# Minibinder designs against a DUF4145 domain-containing protein

The target was a DUF4145 domain-containing protein from Enterobacterales.

Target sequence: MDRKKLTSYFSLIESIPWLCPTCKSGTLEIIESSLYKEITQESHAILARYEQWIPEEIMYRYSCMFRCRDHSCNEIIASSGIGFIGIIGYKPDDDGGYPDPIYDDHFIPKYFEPALKLISVPESCPDSVSESLNDSFKLFFSSPSSAANNIRIAVERLLTELGVPDKTAQGGFIKLHNRIEQIPSDYKIFKDALLAIKWNGNAGSHQGGTQLSVDDVIDIYEIIEDVLKKIYDSDQDRIAEIIARINKNKGPGE

Starting binder: MATEEEKEALAEYLKAYFEEHGYDEGAEVVEDFVDKSDDPELNNVAIEVLELAAFEAKVKRLINQ

Modelled complex:
């Protein structure tokens, strides 16, 4: 899923930006009768404190259901999060004065059930690795730093699957940096990519001091997706086999 | 009296300014422009860009909370 969609809101008047997590290709629609929204206690306090207020000062909490528009899938998705009133345009003012804003409700999800699939994971990716990535998908919208920590766990599990031990002969745990340095020669081209994930994942801990942005977490999703595709994606092997067959036959063949 | 070319040039300049310098600095530039300009059509363009920049800044802030 692209960065624009992962950093988007939804509204009732625009297309829903995310794809169905079950079929991974169907678009979503909101079940409008399922939408419940209510202003926050902080918004109540603002309205009570100030005689004059503007629509942009209103914050909501919402819950709703989405439906996959692909009838062969027809999945139902539960969602909740926050909302606000935002400007979507202006009415012309023939007198040249300030144009009147047009307002609409906008919603920023903090939760989806089932969780959205934020990157493509190859089918041959080991279950231990994909499980950690799935955990990160559950967390991304509500806790980007926790999602980053689970991507880092996916890297630990990937290193185990590639034959890198997690413990010394004495039984002590090996730090992630040193595990990455021990990556087998066949996979050494991924070392810099995994180190980049480690550095951003470290910043996601409360000990790191620097707060991760959503863009920082999307960066490490893009890196791990590329690494996993290069290790586990059999489509590249099949395409290479097709090319080799055509070039060997100098045309179509068996 | 503003031409469509002048309106578009102002909008493009201000949008680029918000992207490069952030909301707070861009808002100061728009406020200064509107304070000094006598052209209501250009002022409306500047205010519209400011309000859309405020919307984008709010979305980014709420996503990162």
């Amino acid at each position: 899923m692209d960065r624009k969609k992962l950093t988007s809101y939804f509204s009732l008047i625009e297309s829903i930006p995310w794809l169905c997590p079950t079929c991974k290709s169907g678009t979503l629609e909101i079940i409008e009768s399922s939408l419940y929204k209510e202003i926050t206690q902080e918004s109540h306090a603002i309205l009570a404190r100030y005689e004059q207020w503007i629509p942009e000062e209103i914050m909501y909490r919402y819950s709703c259901m989405f439906r996959c528009r692909d009838h062969s899938c027809n999945e139902i998705i539960a969602s909740s999060g926050i909302g606000f009133i935002g400007i979507i345009g202006y009415k012309p003012d023939d007198d040249g004065g300030y144009p009147d804003p047009i307002y609409d409700d906008h919603f920023i999800p903090k939760y989806f059930e089932p969780a959205l699939k934020l990157i493509s994971v190859p089918e041959s990716c080991p279950d231990s690795v994909s499980e950690s990535l799935n955990d990160s998908f559950k967390l991304f919208f509500s806790s980007p730093s926790s999602a980053a920590n689970n991507i880092r766990i996916a890297v630990e599990r990937l290193l185990t699957e590639l034959g890198v031990p997690d413990k010394t002969a004495q039984g002590g745990f090996i730090k992630l940096h040193n595990r990455i340095e021990q990556i087998p020669s066949d996979y050494k081209i991924f070392k810099d990519a995994l180190l980049a994930i480690k550095w951003n994942g470290n910043a996601g801990s409360h000990q790191g001091g620097t707060q991760l942005s959503v863009d920082d977490v999307i960066d490490i999703y893009e890196i791990i997706e590329d690494v996993l595709k290069k290790i586990y994606d059999s489509d590249q092997d099949r395409i290479a086999e097709i090319i080799a067959r055509i070039n060997k036959n100098k045309g179509p063949g068996e | 009296m503003a031409t469509e070319e002048e309106k578009e040039a102002l909008a493009e300049y201000l949008k680029a300014y918000f992207e490069e310098h952030g909301y707070d600095e861009g808002a100061e530039v728009v406020e200064d422009f509107v304070d000094k300009s006598d052209d209501p059509e250009l002022n409306n363009v500047a205010i519209e860009v400011l309000e859309l920049a405020a919307f984008e800044a709010k979305v980014k802030r709420l996503i990162n909370q």

All structures and binding effects described here were computed, not measured.

## The target's Ile87–Tyr90 strand and Pro99 loop

The first design made Glu48→Tyr + Glu51→Trp in the binder's third helix. Glu48 had rested on target Tyr90, and Glu51 lay near the like charge of target Glu56. For predicted binding, the pair was highly beneficial, and it became the template, the base for further swaps. Tyr48 covered target Ile87, Gly89 and Tyr90, while Trp51 met Ile87 and Pro99 through Pro101. Burying this largely nonpolar surface and removing a repulsion probably both helped.

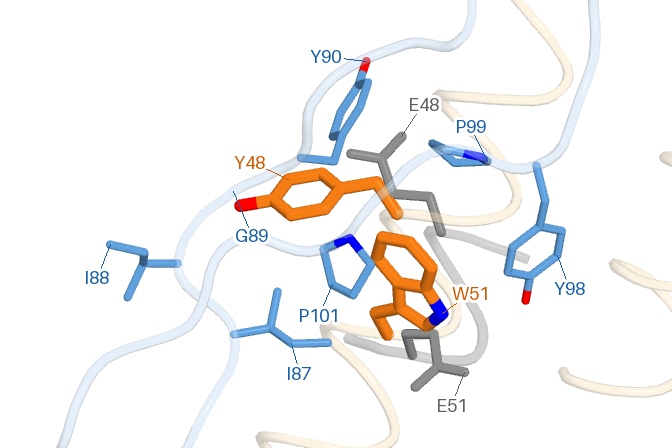
Glu48→Tyr + Glu51→Trp near target Ile87, Tyr90 and Pro99, with old side chains gray, new ones orange and target residues blue. These views use one predicted model apiece and draw its polar contacts as dashes; some don't hold up in repeat predictions, and the text doesn't count them.

Tyr48→Glu + Trp51→Tyr altered the same two rings over target Ile87. The prediction was that this weakened binding, so the template stayed. Glu48 hydrogen-bonded to target Tyr90, and Tyr51 to the Pro99 backbone, but these bonds apparently could not repay the lost ring coverage.

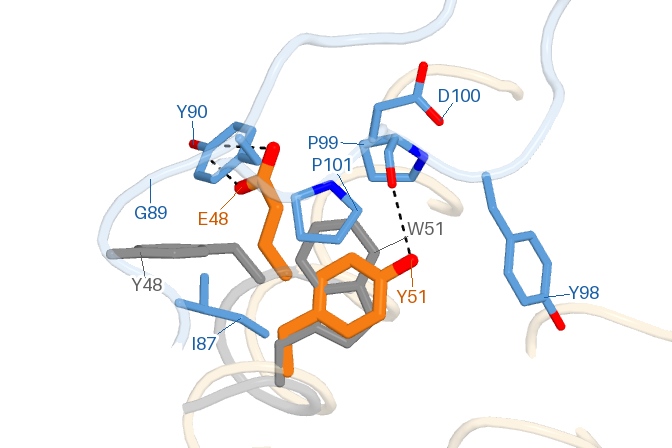
Tyr48→Glu + Trp51→Tyr beside target Ile87, Tyr90 and Pro99.

In Ile47→Met + Val59→Thr, the isoleucine had leaned on target Tyr98 and Pro99, and the valine on Tyr9 and Phe84. With the template as baseline, the swaps lowered computed affinity and were dropped. Met47 kept the same partners, whereas Thr59 only grazed target Phe84 and Ile108. A hydroxyl may suit that greasy patch poorly.

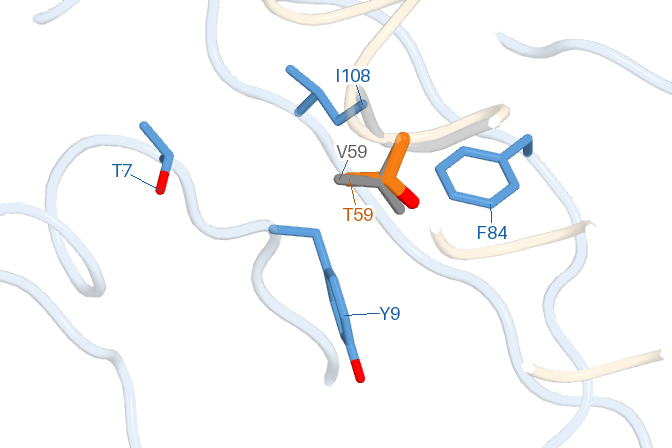
Val59→Thr among target Tyr9, Phe84 and Ile108.

Asn44→Asp + Trp51→Phe replaced an amide lying against target Tyr90, Pro92 and Pro99, along with the indole spanning Ile87 to Pro101. Once these swaps were made, the modelled interaction was badly undermined. Asp44 hardly reached the target, and Phe51 retained only Ile87, suggesting that the smaller ring could not bridge to the prolines.

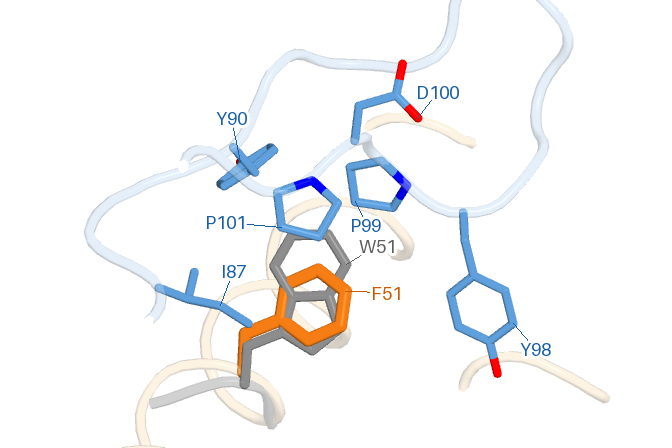
Trp51→Phe between target Ile87 and Pro99–Pro101.

## The surface around target Phe84

Phe55→Leu + Val59→Pro changed neighbours that shared target Tyr9 and Phe84, with Phe55 also touching Gly86 and His106. When binding was computed, the result was a large loss relative to the template. The binder had no reliable placement. Proline, which lacks a backbone NH, probably disrupted the helix, so little can be concluded about leucine.

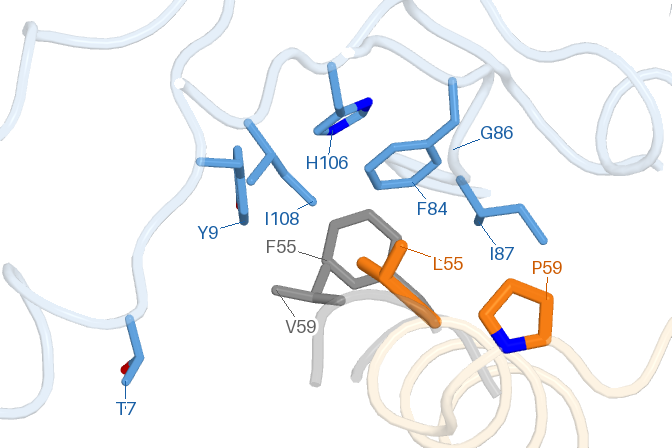
Phe55→Leu + Val59→Pro laid onto the template's position, near target Tyr9, Phe84 and His106.

Glu31→Arg + Phe55→Asn paired that same phenylalanine with a second-helix residue that had no lasting target contact. For predicted binding this was beneficial, and the design became the template. Arg31 also made no stable contact. Asn55 sat on target Gly86 and hydrogen-bonded to the Ile87 backbone, while binder Tyr48 gained a bond to the Ile88 backbone. Satisfying the strand's exposed polar groups plausibly outweighed the lost aromatic packing, though a charge effect from Arg31 cannot be excluded.

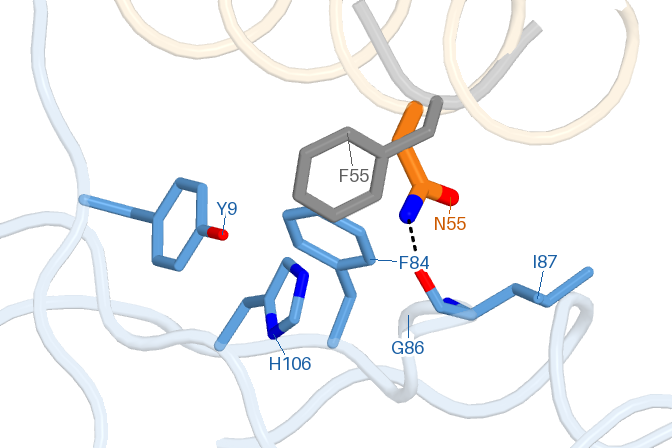
Phe55→Asn beside target Phe84, Gly86 and Ile87.

## The ends and flanks of the binding helix

In Asn44→Val + Leu52→Ser, the asparagine had lain against target Tyr90 and Pro99, and the leucine had just brushed Ile87. The pair was expected to weaken binding and was not kept. Val44 held the same partners, but Ser52 lost touch with the target. Both new residues also favor helices less than leucine does, which may have contributed.

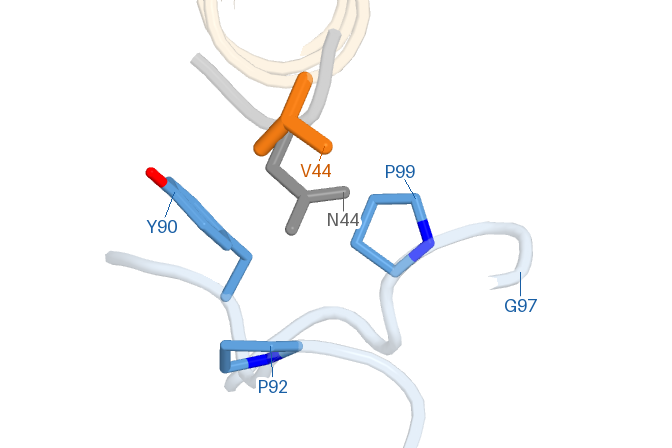
Asn44→Val near target Tyr90 and Pro99.

At the binder's C-terminus, Ile63→Met + Gln65→Arg replaced residues that sat against target Thr7 and Val214 and skimmed Lys110, respectively. Against the template, predicted affinity fell sharply. No dependable complex emerged, so contacts could not explain the loss. A poorer fit at 63 or repulsion between Arg65 and target Lys110 were both possible.

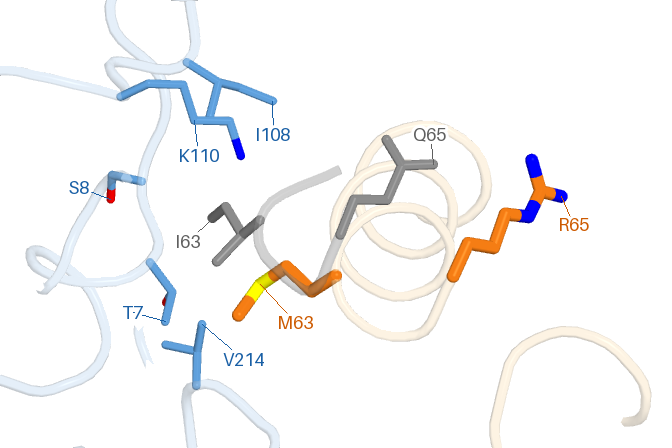
Ile63→Met + Gln65→Arg laid onto the template's position, near target Thr7, Lys110 and Val214.

Val45→Lys + Val59→Pro took one valine from the fringe of target Tyr90 and another from against Phe84 and Ile108. With these swaps, the modelled interaction was severely undermined. Again the binder found no definite placement, consistent with proline damaging the helix, although Lys45 was not tested alone.

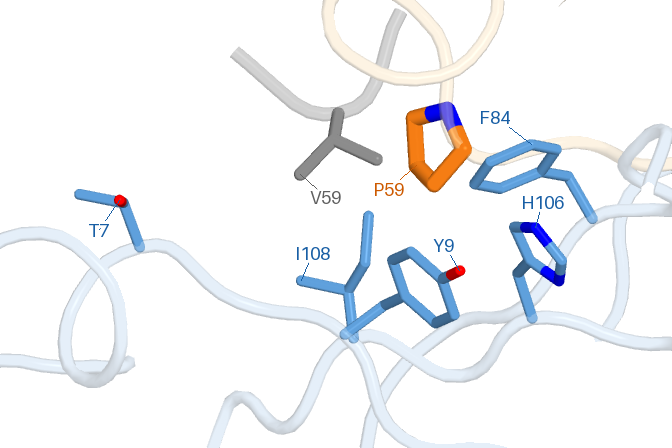
Val59→Pro laid onto the template's position, near target Phe84 and Ile108.

Val45→Phe + Ile63→Leu revisited the light touch on target Tyr90 and the contact with Thr7 and Val214. The computed result was a large loss relative to the template. Phe45 settled on target Tyr90, but binder Asn44 lost that partner and Tyr48 lost its packing on target Ile88. Leu63 traded target Val214 for Ile108. The new ring may have crowded its neighbours, or position 63 may need isoleucine's shape.

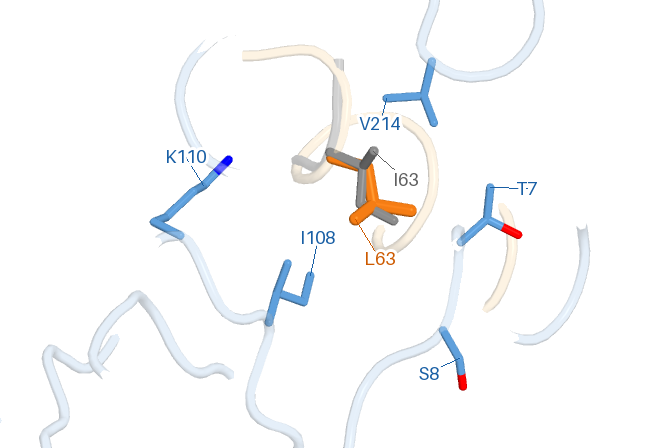
Ile63→Leu among target Thr7, Ile108 and Val214.

In Pro40→Ile + Lys58→Tyr, the proline had touched target Gly96, while the lysine lay along Phe84 and hydrogen-bonded to the Glu56 backbone. For predicted binding, the pair was very harmful. Ile40 still met target Gly96, and Tyr58 contacted Met59 and Phe84, but the hydrogen bond vanished. The binder shifted, taking its Trp51 off target Tyr98 and its Leu62 off Phe84. The lysine may have helped hold the helix in register.

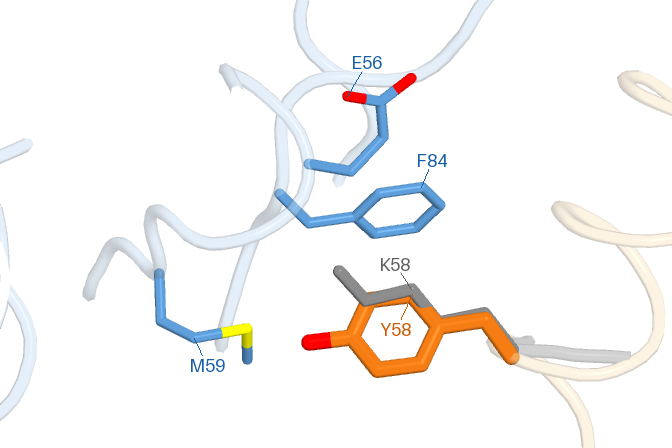
Lys58→Tyr near target Glu56, Met59 and Phe84.

## The middle of the helix and target Ile87

Ile47→Met + Leu52→Ile altered the contact with target Tyr98 and Pro99 and the marginal one with Ile87. The prediction was much weaker binding, so the template stood. The binder docked differently, with Met47 on target Gln52 and Ile52 making no lasting contact. Met47 had kept its partners in an earlier design, so it seemed unlikely to explain the move alone.

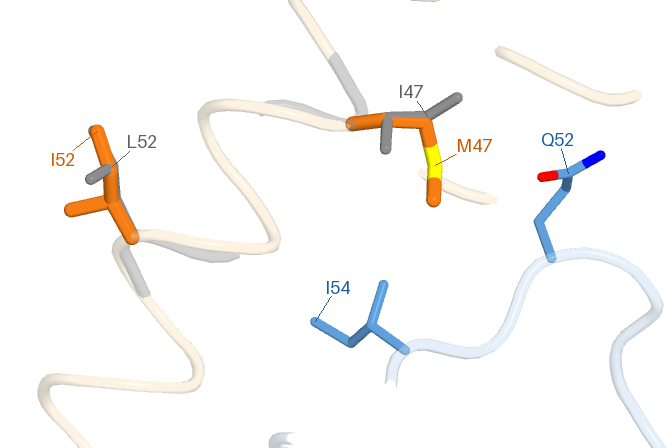
Ile47→Met + Leu52→Ile near target Gln52 and Ile54, with the old binder laid onto the new position.

Asn55→Tyr + Gln65→Leu removed the amide bonded to the target's Ile87 backbone and the glutamine skimming Lys110. With the template as baseline, computed affinity dropped steeply. The binder's placement was uncertain, leaving the cause open. Tyrosine could not readily copy the amide's bond, but phenylalanine had been accommodated there, so bulk alone was a weak explanation.

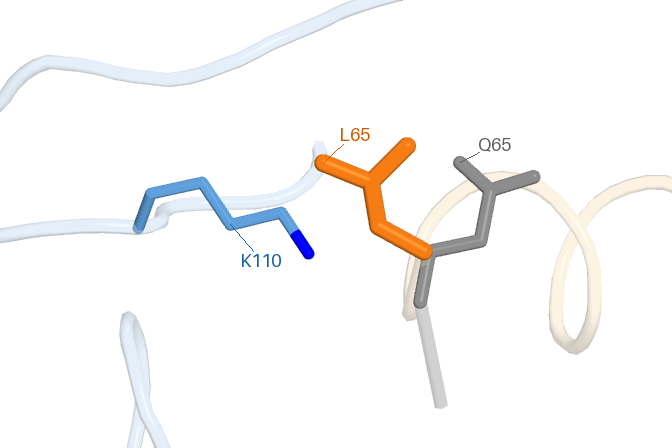
Gln65→Leu laid onto the template's position, beside target Lys110.

Leu52→Met + Asn55→Gln lengthened the residue brushing target Ile87 and the amide over Gly86. Once these swaps were made, the modelled interaction was strengthened, and the design became the template. Met52 rested properly on target Ile87, as binder Tyr48 now did too. Gln55 kept the backbone bond and added contact with target Phe84. Extra reach probably helped, though neither swap was isolated.

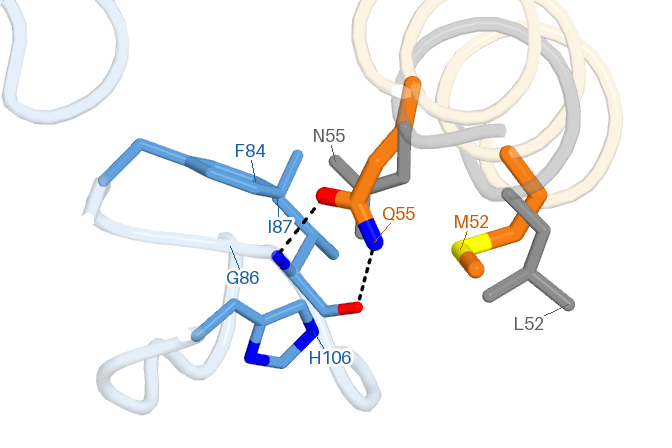
Leu52→Met + Asn55→Gln near target Phe84, Gly86 and Ile87.

Tyr48→Thr + Trp51→Phe replaced the ring covering target Ile87 through Tyr90 and the indole touching Ile87 and Tyr98 through Pro101, which also hydrogen-bonded to Tyr98. Predicted binding showed a large loss relative to the template. Both new residues touched only target Tyr90, and the hydrogen bonds from both positions disappeared. The smaller side chains apparently left too much surface uncovered.

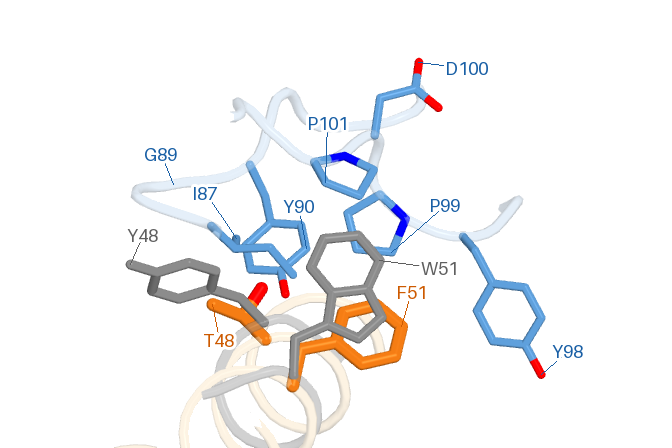
Tyr48→Thr + Trp51→Phe near target Ile87, Tyr90 and Tyr98.

## What the target wants

The best design carried Glu31→Arg + Glu48→Tyr + Glu51→Trp + Leu52→Met + Phe55→Gln. It was predicted to bind far better than the start, with a confidently modelled interface.

Final binder: MATEEEKEALAEYLKAYFEEHGYDEGAEVVRDFVDKSDDPELNNVAIYVLWMAAQEAKVKRLINQ

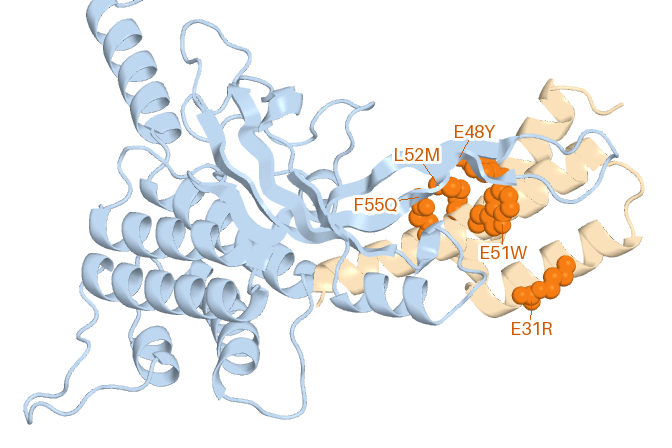
The final complex, with the target pale blue, the binder pale orange and side chains that differ from the start as orange spheres.

The predictions favored an unbroken helix with large aromatics at its centre: Tyr48 along the target's Ile87–Tyr90 strand, and Trp51 bridging Ile87 to Tyr98–Pro101. Beside them, they favored a flexible nonpolar residue at 52 and an amide at 55 able to bond to the target's Ile87 backbone.

Binder Asn44 and Ile47 held the target's Pro99 loop, and Lys58 bonded to the Glu56 backbone. Nonpolar Val59, Leu62 and Ile63 covered the patch around target Phe84, Ile108 and Val214. Leu62 and Asn64, which were never varied, added hydrogen bonds to target Lys110 and Val214.

The predictions disfavored designs with smaller residues at 48 or 51, acids at 44, 48 or 51, proline or threonine at 59, or replacements for Lys58 or Ile63. Every swap came with a partner, so these single-position preferences remain inferences.